# A helical minibinder against Hymenobacter phosphoribosylpyrophosphate synthetase

The starting design is a 91-residue minibinder that rests three helices against phosphoribosylpyrophosphate synthetase from Hymenobacter, possibly a single domain of it. Every structure and outcome here reflects a computed view of the interface rather than a laboratory measurement.

Target sequence: METPVYDTLMEALLALRRRGYTLDYNLAGTVARCVQVPEELRPSELHIEEVHRFEGNSNPDDSAVLYALRSGRNPAHRGVLVAAYGPYVETAAADFIQQLDAPLTAK

Starting binder: GYLERVLKLRKEFKREHKLLRKYLKKKKDKGFRKEALDFVDDKFDNAMKAFNNLIDYIEENAGRSDAEFRRYVESEIQFLEGQVQVFILLR

The predicted pose of the binder on its target:
């Protein structure tokens, strides 16, 4: 009845892919860009279906938030976006991530 | 400049990929191990294409320093840094 809980980021990514979240979305400036198809989505165009949080094994300051999402432009497009934090990722993506937490409201 | 940053990041990504593969090869579940290695290698190949494309772009645009150029290159570096960090977290 509740959201699945995965022990590791790897387990979550593999499980989500088996569950049909086969596209990879990645931050590229102000949009999420899909690796597999020519699609770029603004934060308001991402429908977040699941959120999973993980900590780094070696450094608890390293973390990731994994989003299982569906494209607002094409509902058949389902994929994942990993927001990873640590020594290689500054807070520059914080504005984009904050917009993902603002739901697409029924306005 | 940018070329040096991207070349260094690509080198670090290759190192993290090697470490992640070593970590995954130790997993006892044969099915999980194969699936995880295939997944990681596919993401590595895709990101390497992006690294090489960005390197070519920077070289082809040597001397540019305008805002549009900087924004694009920094956006692509951000994406690639994210890939490195994901590989770190997959261990």
């Amino acid at each position: 009845m509740e959201t699945p809980v995965y022990d590791t980021l790897m387990e979550a990514l593999l499980a989500l892919r088996r569950r049909g979240y086969t596209l990879d979305y990645n931050l590229a400036g102000t949009v999420a860009r899909c690796v597999q198809v020519p699609e770029e989505l603004r934060p308001s165009e991402l429908h977040i279906e699941e959120v999973h949080r993980f900590e780094g094994n070696s450094n608890p300051d390293d973390s990731a938030v994994l989003y299982a999402l569906r494209s607002g432009r094409n509902p058949a497009h389902r994929g994942v976006l990993v927001a990873a934090y640590g020594p290689y990722v500054e807070t520059a993506a914080a504005d984009f991530i904050q917009q993902l937490d603002a739901p697409l409201t029924a306005k | 400049g940018y070329l040096e940053r991207v070349l260094k990041l690509r080198k670090e990504f290759k190192r993290e990929h090697k470490l992640l593969r070593k970590y995954l090869k130790k997993k006892k579940d044969k099915g999980f191990r194969k699936e995880a290695l295939d997944f990681v290698d596919d993401k590595f190949d895709n990101a390497m294409k992006a690294f090489n494309n960005l390197i070519d772009y920077i070289e082809e645009n040597a001397g540019r320093s305008d805002a549009e150029f900087r924004r694009y290159v920094e956006s692509e570096i951000q994406f690639l840094e994210g890939q490195v960090q994901v590989f770190i977290l997959l261990r």

Binder residues L24, F32, A36, F39 and L90 cover a hydrophobic helical patch formed by target L9, M10, L13 and L14. The binder's third helix also lies along the target's strands, meeting N26, R33, V82 and A84. Each variant is made from the running best and compared with it, and mutations always refer to the binder.

## The third helix beside target A84

The first variant, Q85S, leaves predicted binding about the same. Glutamine lies against target A84 and G86, whereas the shorter serine finds no lasting partner, suggesting that those contacts contribute little. The starting design remains the running best.

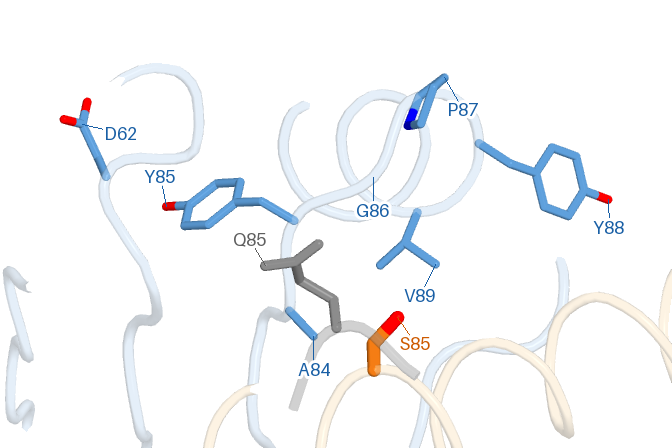
Q85S near target A84 and G86, with the old side chain gray, the new one orange and target residues blue. Throughout, dashed lines are the polar contacts of just the one model drawn; the text goes by what most predictions agree on, which may be fewer bonds.

## The helical patch and its borders

Together, F39L and N46D are predicted to strengthen binding, and both enter the running best. On the second helix, leucine keeps phenylalanine's contacts with target L13, L14 and R17. Aspartate, like asparagine, touches target V35, but brings a negative charge near the target's acidic D24. These contacts do not explain the gain, and neither mutation can be credited alone.

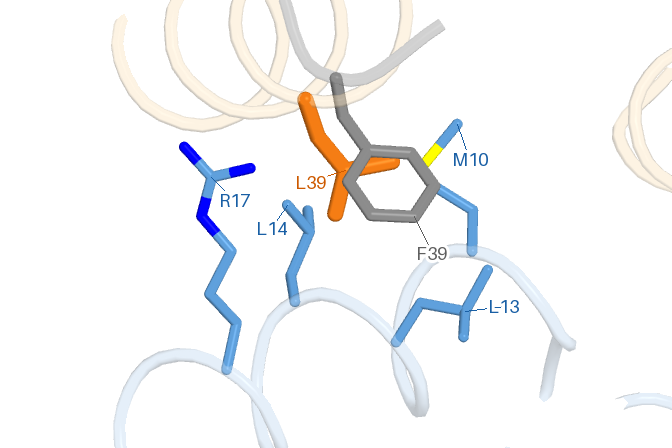
F39L beside target L13, L14 and R17.

The variant with L24G and L90Y is expected to be a much weaker binder and is set aside. Glycine removes the first helix's contact with target M10 and generally destabilizes helices. Tyrosine, at the end of the third helix, keeps target L9 and M10 and reaches L13, though its ring may fit poorly. Either mutation could be responsible.

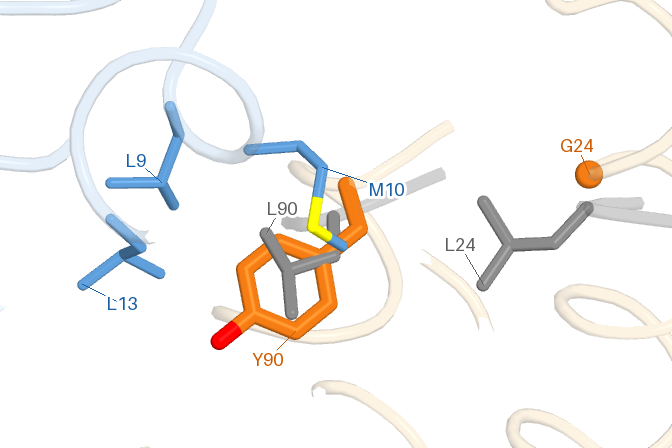
L90Y and L24G with target L9, M10 and L13.

A36F makes little difference to predicted binding, so alanine stays. From the second helix, the ring extends alanine's contact with target M10 to E11 and L14. Nearby, binder V40 gains M10 while binder F32 loses it, so the added bulk may simply redistribute the packing.

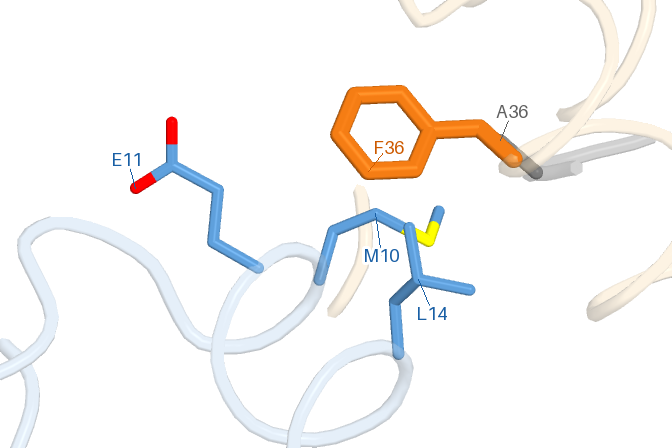
A36F beside target M10, E11 and L14.

For E35K, the predicted effect is neutral, and glutamate is retained. Both side chains touch target L14, but lysine replaces a salt bridge to target R18 with two neighboring positive charges. Tolerance of this reversal suggests that the bridge adds little, as is common where water can screen charges.

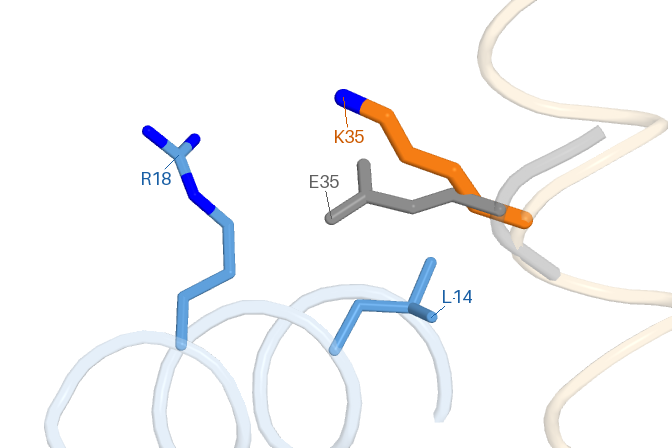
E35K with target L14 and R18.

Combining F32D with L90E is predicted to weaken binding greatly, and neither is kept. Aspartate trades phenylalanine's packing against target M10 and L14 for a salt bridge to R18. Glutamate still meets target L9 and M10 and hydrogen-bonds to the M10 backbone, while binder L24 loses M10. The new polar interactions probably cannot repay the cost of putting charges on a greasy surface.

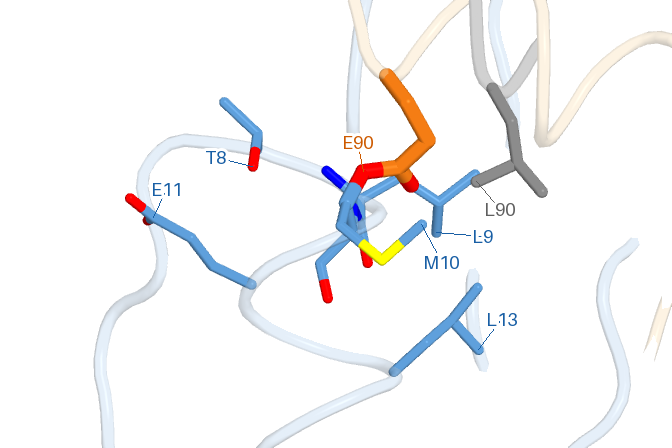
L90E among target L9, M10 and L13.

## The third helix along the strands

With Q85Y, the design is expected to bind about as well as before, so the running best stands. Tyrosine rests against target A84 just as glutamine does. Since neither serine nor a large ring shifts the prediction, position 85 appears permissive.

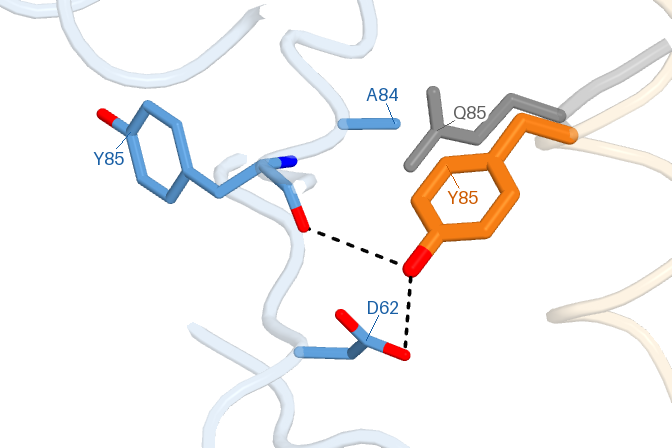
Q85Y near target D62, A84 and Y85.

The predicted effect of Q78V with V86Y is negative, and the pair is dropped. Valine cannot make glutamine's hydrogen bond to the backbone of target G29, in a loop, and only grazes target L27. Tyrosine preserves position 86's contact with target V82 but needs much more room. The lost bond, crowding, or both could account for the result.

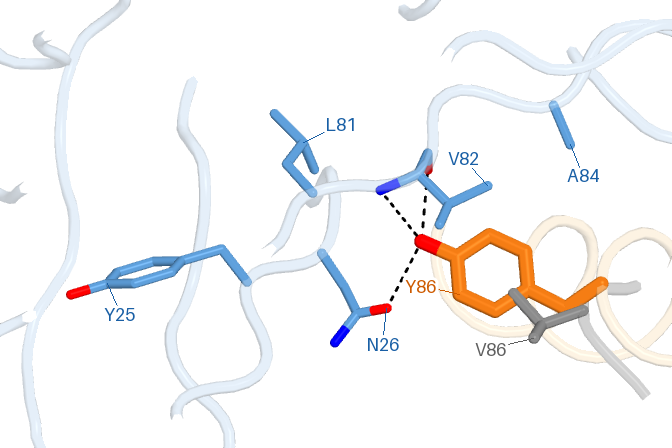
V86Y with target N26, V82 and A84.

E76V plus V86T yields what is expected to be a stronger binder, which becomes the running best. Position 76 gives up its salt bridge to target R33 and now merely brushes it, while threonine, similar in shape to valine, stays against target V82. Binder F79 gains a contact with target C34 and a hydrogen bond between its backbone and that of target L27. The helix may sit more favorably, though the two mutations' contributions cannot be separated.

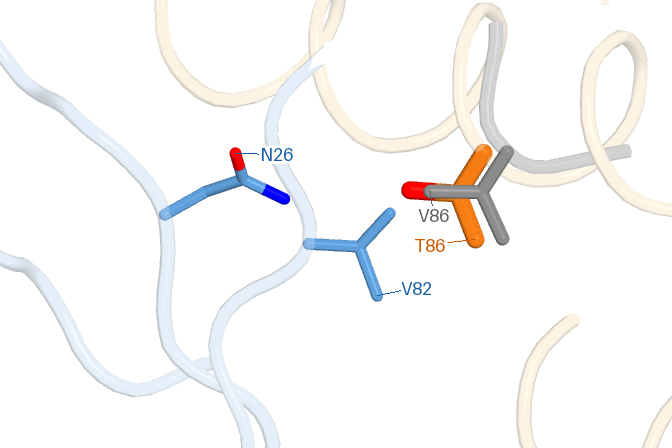
V86T beside target N26 and V82.

## Around target M10, L13 and L14

Pairing L39F with Q83E is predicted to weaken binding, so neither carries forward. Phenylalanine meets the same target residues as leucine: L13, L14 and R17. Glutamate turns a glancing contact with target N26 into a hydrogen bond, but binder T86 loses target V82. The result fits a preference for leucine over phenylalanine at 39, although both comparisons include a second mutation.

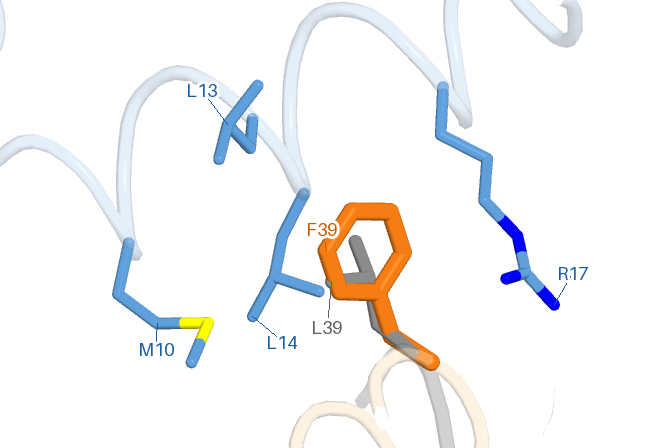
L39F beside target L13, L14 and R17.

For A36G together with L90N, the predicted effect is strongly negative, and the running best is unchanged. Glycine loses most of alanine's contact with target M10 and may loosen the second helix. Asparagine keeps target L9 and M10 and hydrogen-bonds to the M10 backbone, but no longer reaches L13. As with glutamate here, that bond seems a poor substitute for hydrophobic packing, though the glycine may share the blame.

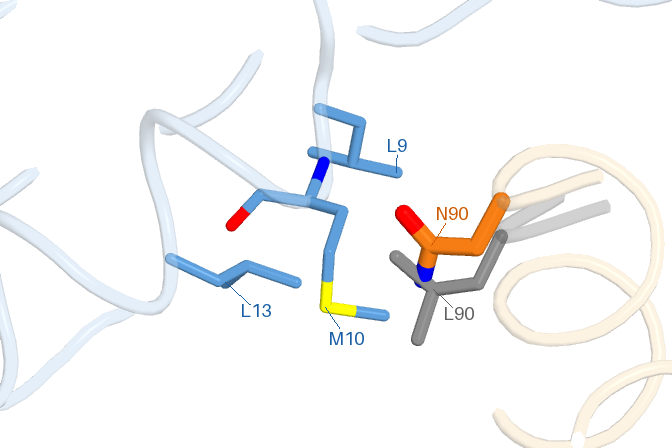
L90N with target L9, M10 and L13.

Predicted binding is essentially unchanged by L24I, which is not retained. Leucine and isoleucine both lie against target M10. They match in size and are similarly hydrophobic, so the position of the branch appears unimportant here.

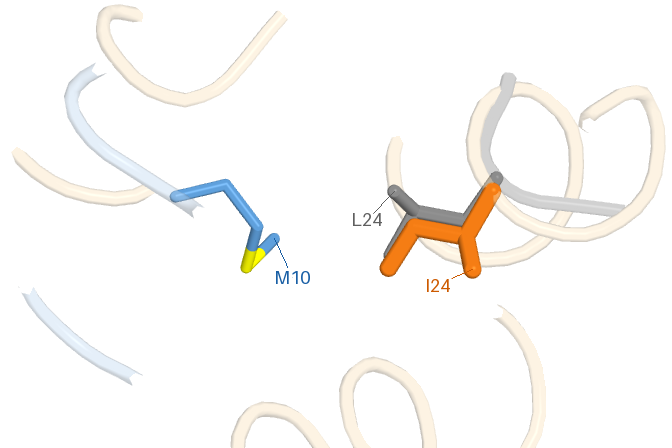
L24I next to target M10.

A variant carrying S75M and L90W is expected to be a far weaker binder and is discarded. Methionine keeps serine's contact with target A28, and tryptophan keeps leucine's with target L9, M10 and L13. The losses lie elsewhere on the third helix: binder Q78 leaves target L27, binder F79 loses its backbone bond to that residue, and binder T86 leaves target V82. One or both larger side chains may be pushing the helix out of place.

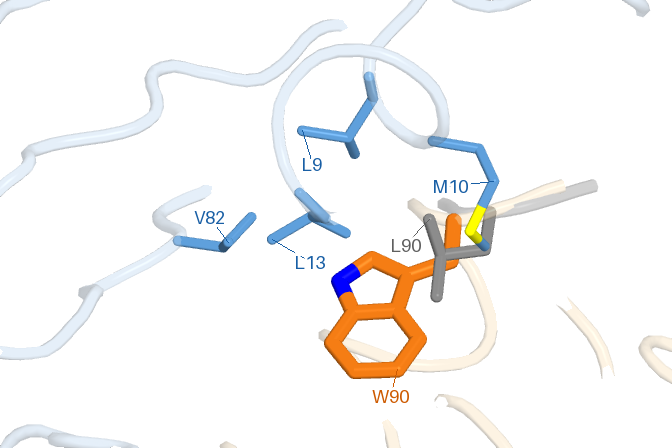
L90W among target L9, M10, L13 and V82.

On its own, L39W is predicted to weaken binding, so leucine stays. Tryptophan still touches target L13, L14 and R17, and binder F32 even gains target E11. This variant isolates a preference for leucine over tryptophan, but the contacts do not reveal why.

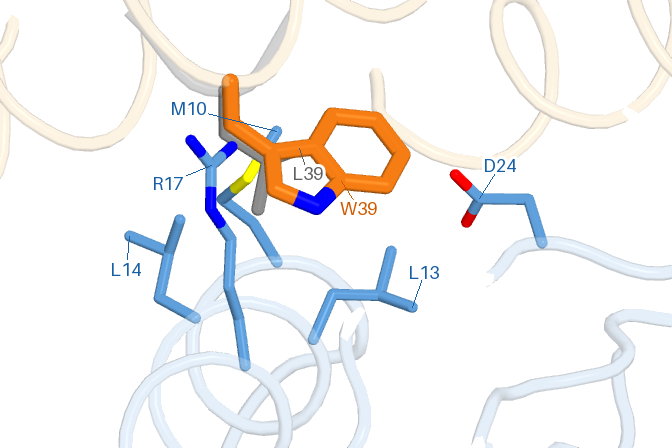
L39W with target L13, L14 and R17.

## The surface around target N26 and R33

F79M has a positive predicted effect and joins the running best. Methionine keeps target N26, R33 and V35 but gives up the ring's contacts with A28 and C34, and a backbone hydrogen bond with target N26 replaces the one with L27. Binder S75 now hydrogen-bonds to target R33, binder V76 settles against that arginine, and binder Q78 shifts from target L27 to A28. A flexible hydrophobic chain plausibly lets its neighbors fit better than a rigid ring does.

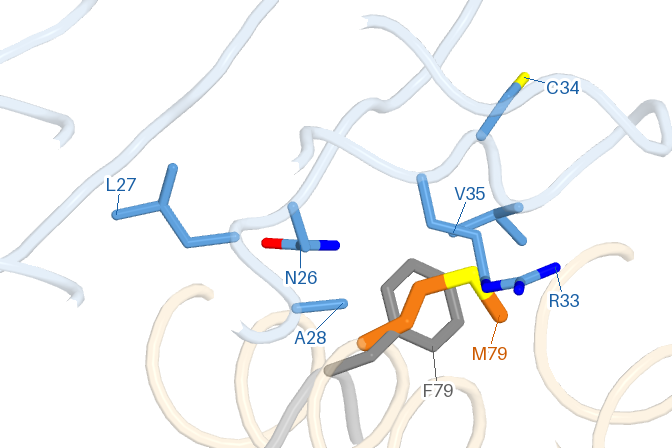
F79M amid target N26, L27, R33 and V35.

## The first and second helices on the helical patch

L24V combined with L39Y has no appreciable predicted effect, and the running best stays as it is. The shorter valine scarcely reaches target M10. Tyrosine keeps leucine's contacts with target L13, L14 and R17, while binder K43 gains a hydrogen bond to the backbone of target T22. A ring can therefore be accommodated at 39, at least in this pairing, and size alone does not explain that position's preferences.

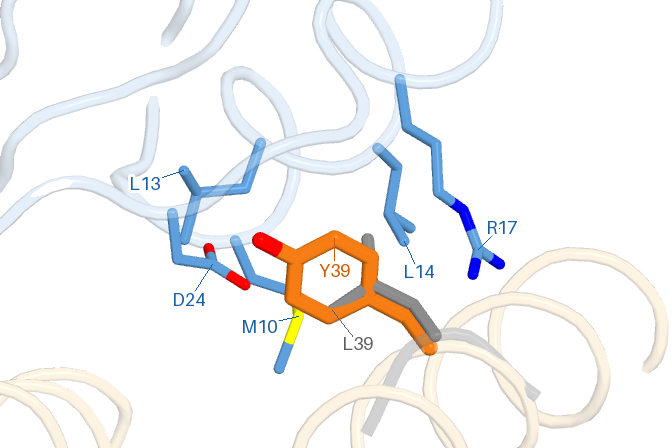
L39Y beside target L13, L14 and R17.

## The interface as a whole

The best design overall carries F39L, N46D, E76V, F79M and V86T. It is expected to be a much stronger binder than the start, and its interface is modelled with confidence.

Final binder: GYLERVLKLRKEFKREHKLLRKYLKKKKDKGFRKEALDLVDDKFDDAMKAFNNLIDYIEENAGRSDAEFRRYVESVIQMLEGQVQTFILLR

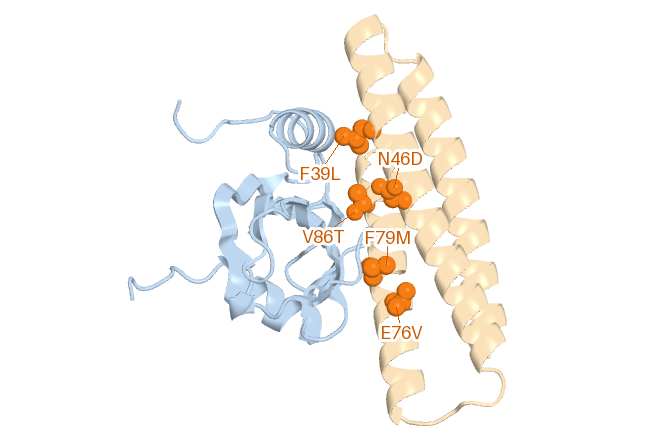
The final complex, with the target pale blue, the binder pale orange and side chains that differ from the start as orange spheres.

The predictions favor hydrophobic cover over target L9, M10, L13 and L14, supplied by binder L90, F32, L39, alanine or phenylalanine at 36, and an aliphatic residue at 24. Leucine at 90 looks especially worth keeping: every aromatic, polar or charged replacement accompanies a large predicted loss, although always alongside another mutation. Glycine at 24 or 36, aspartate at 32 and tryptophan at 39 are also best avoided, with only the last tested alone.

Along the target's strands, the predictions favor flexible methionine at binder position 79 and, as a pair, compact valine at 76 and threonine at 86. They also support keeping binder Q78, which hydrogen-bonds to target G29, over combining valine there with a bulky ring at 86. Binder positions 35 and 85 are more forgiving. Across this interface, well-fitted side chains appear to matter more to predicted binding than added bulk or extra salt bridges.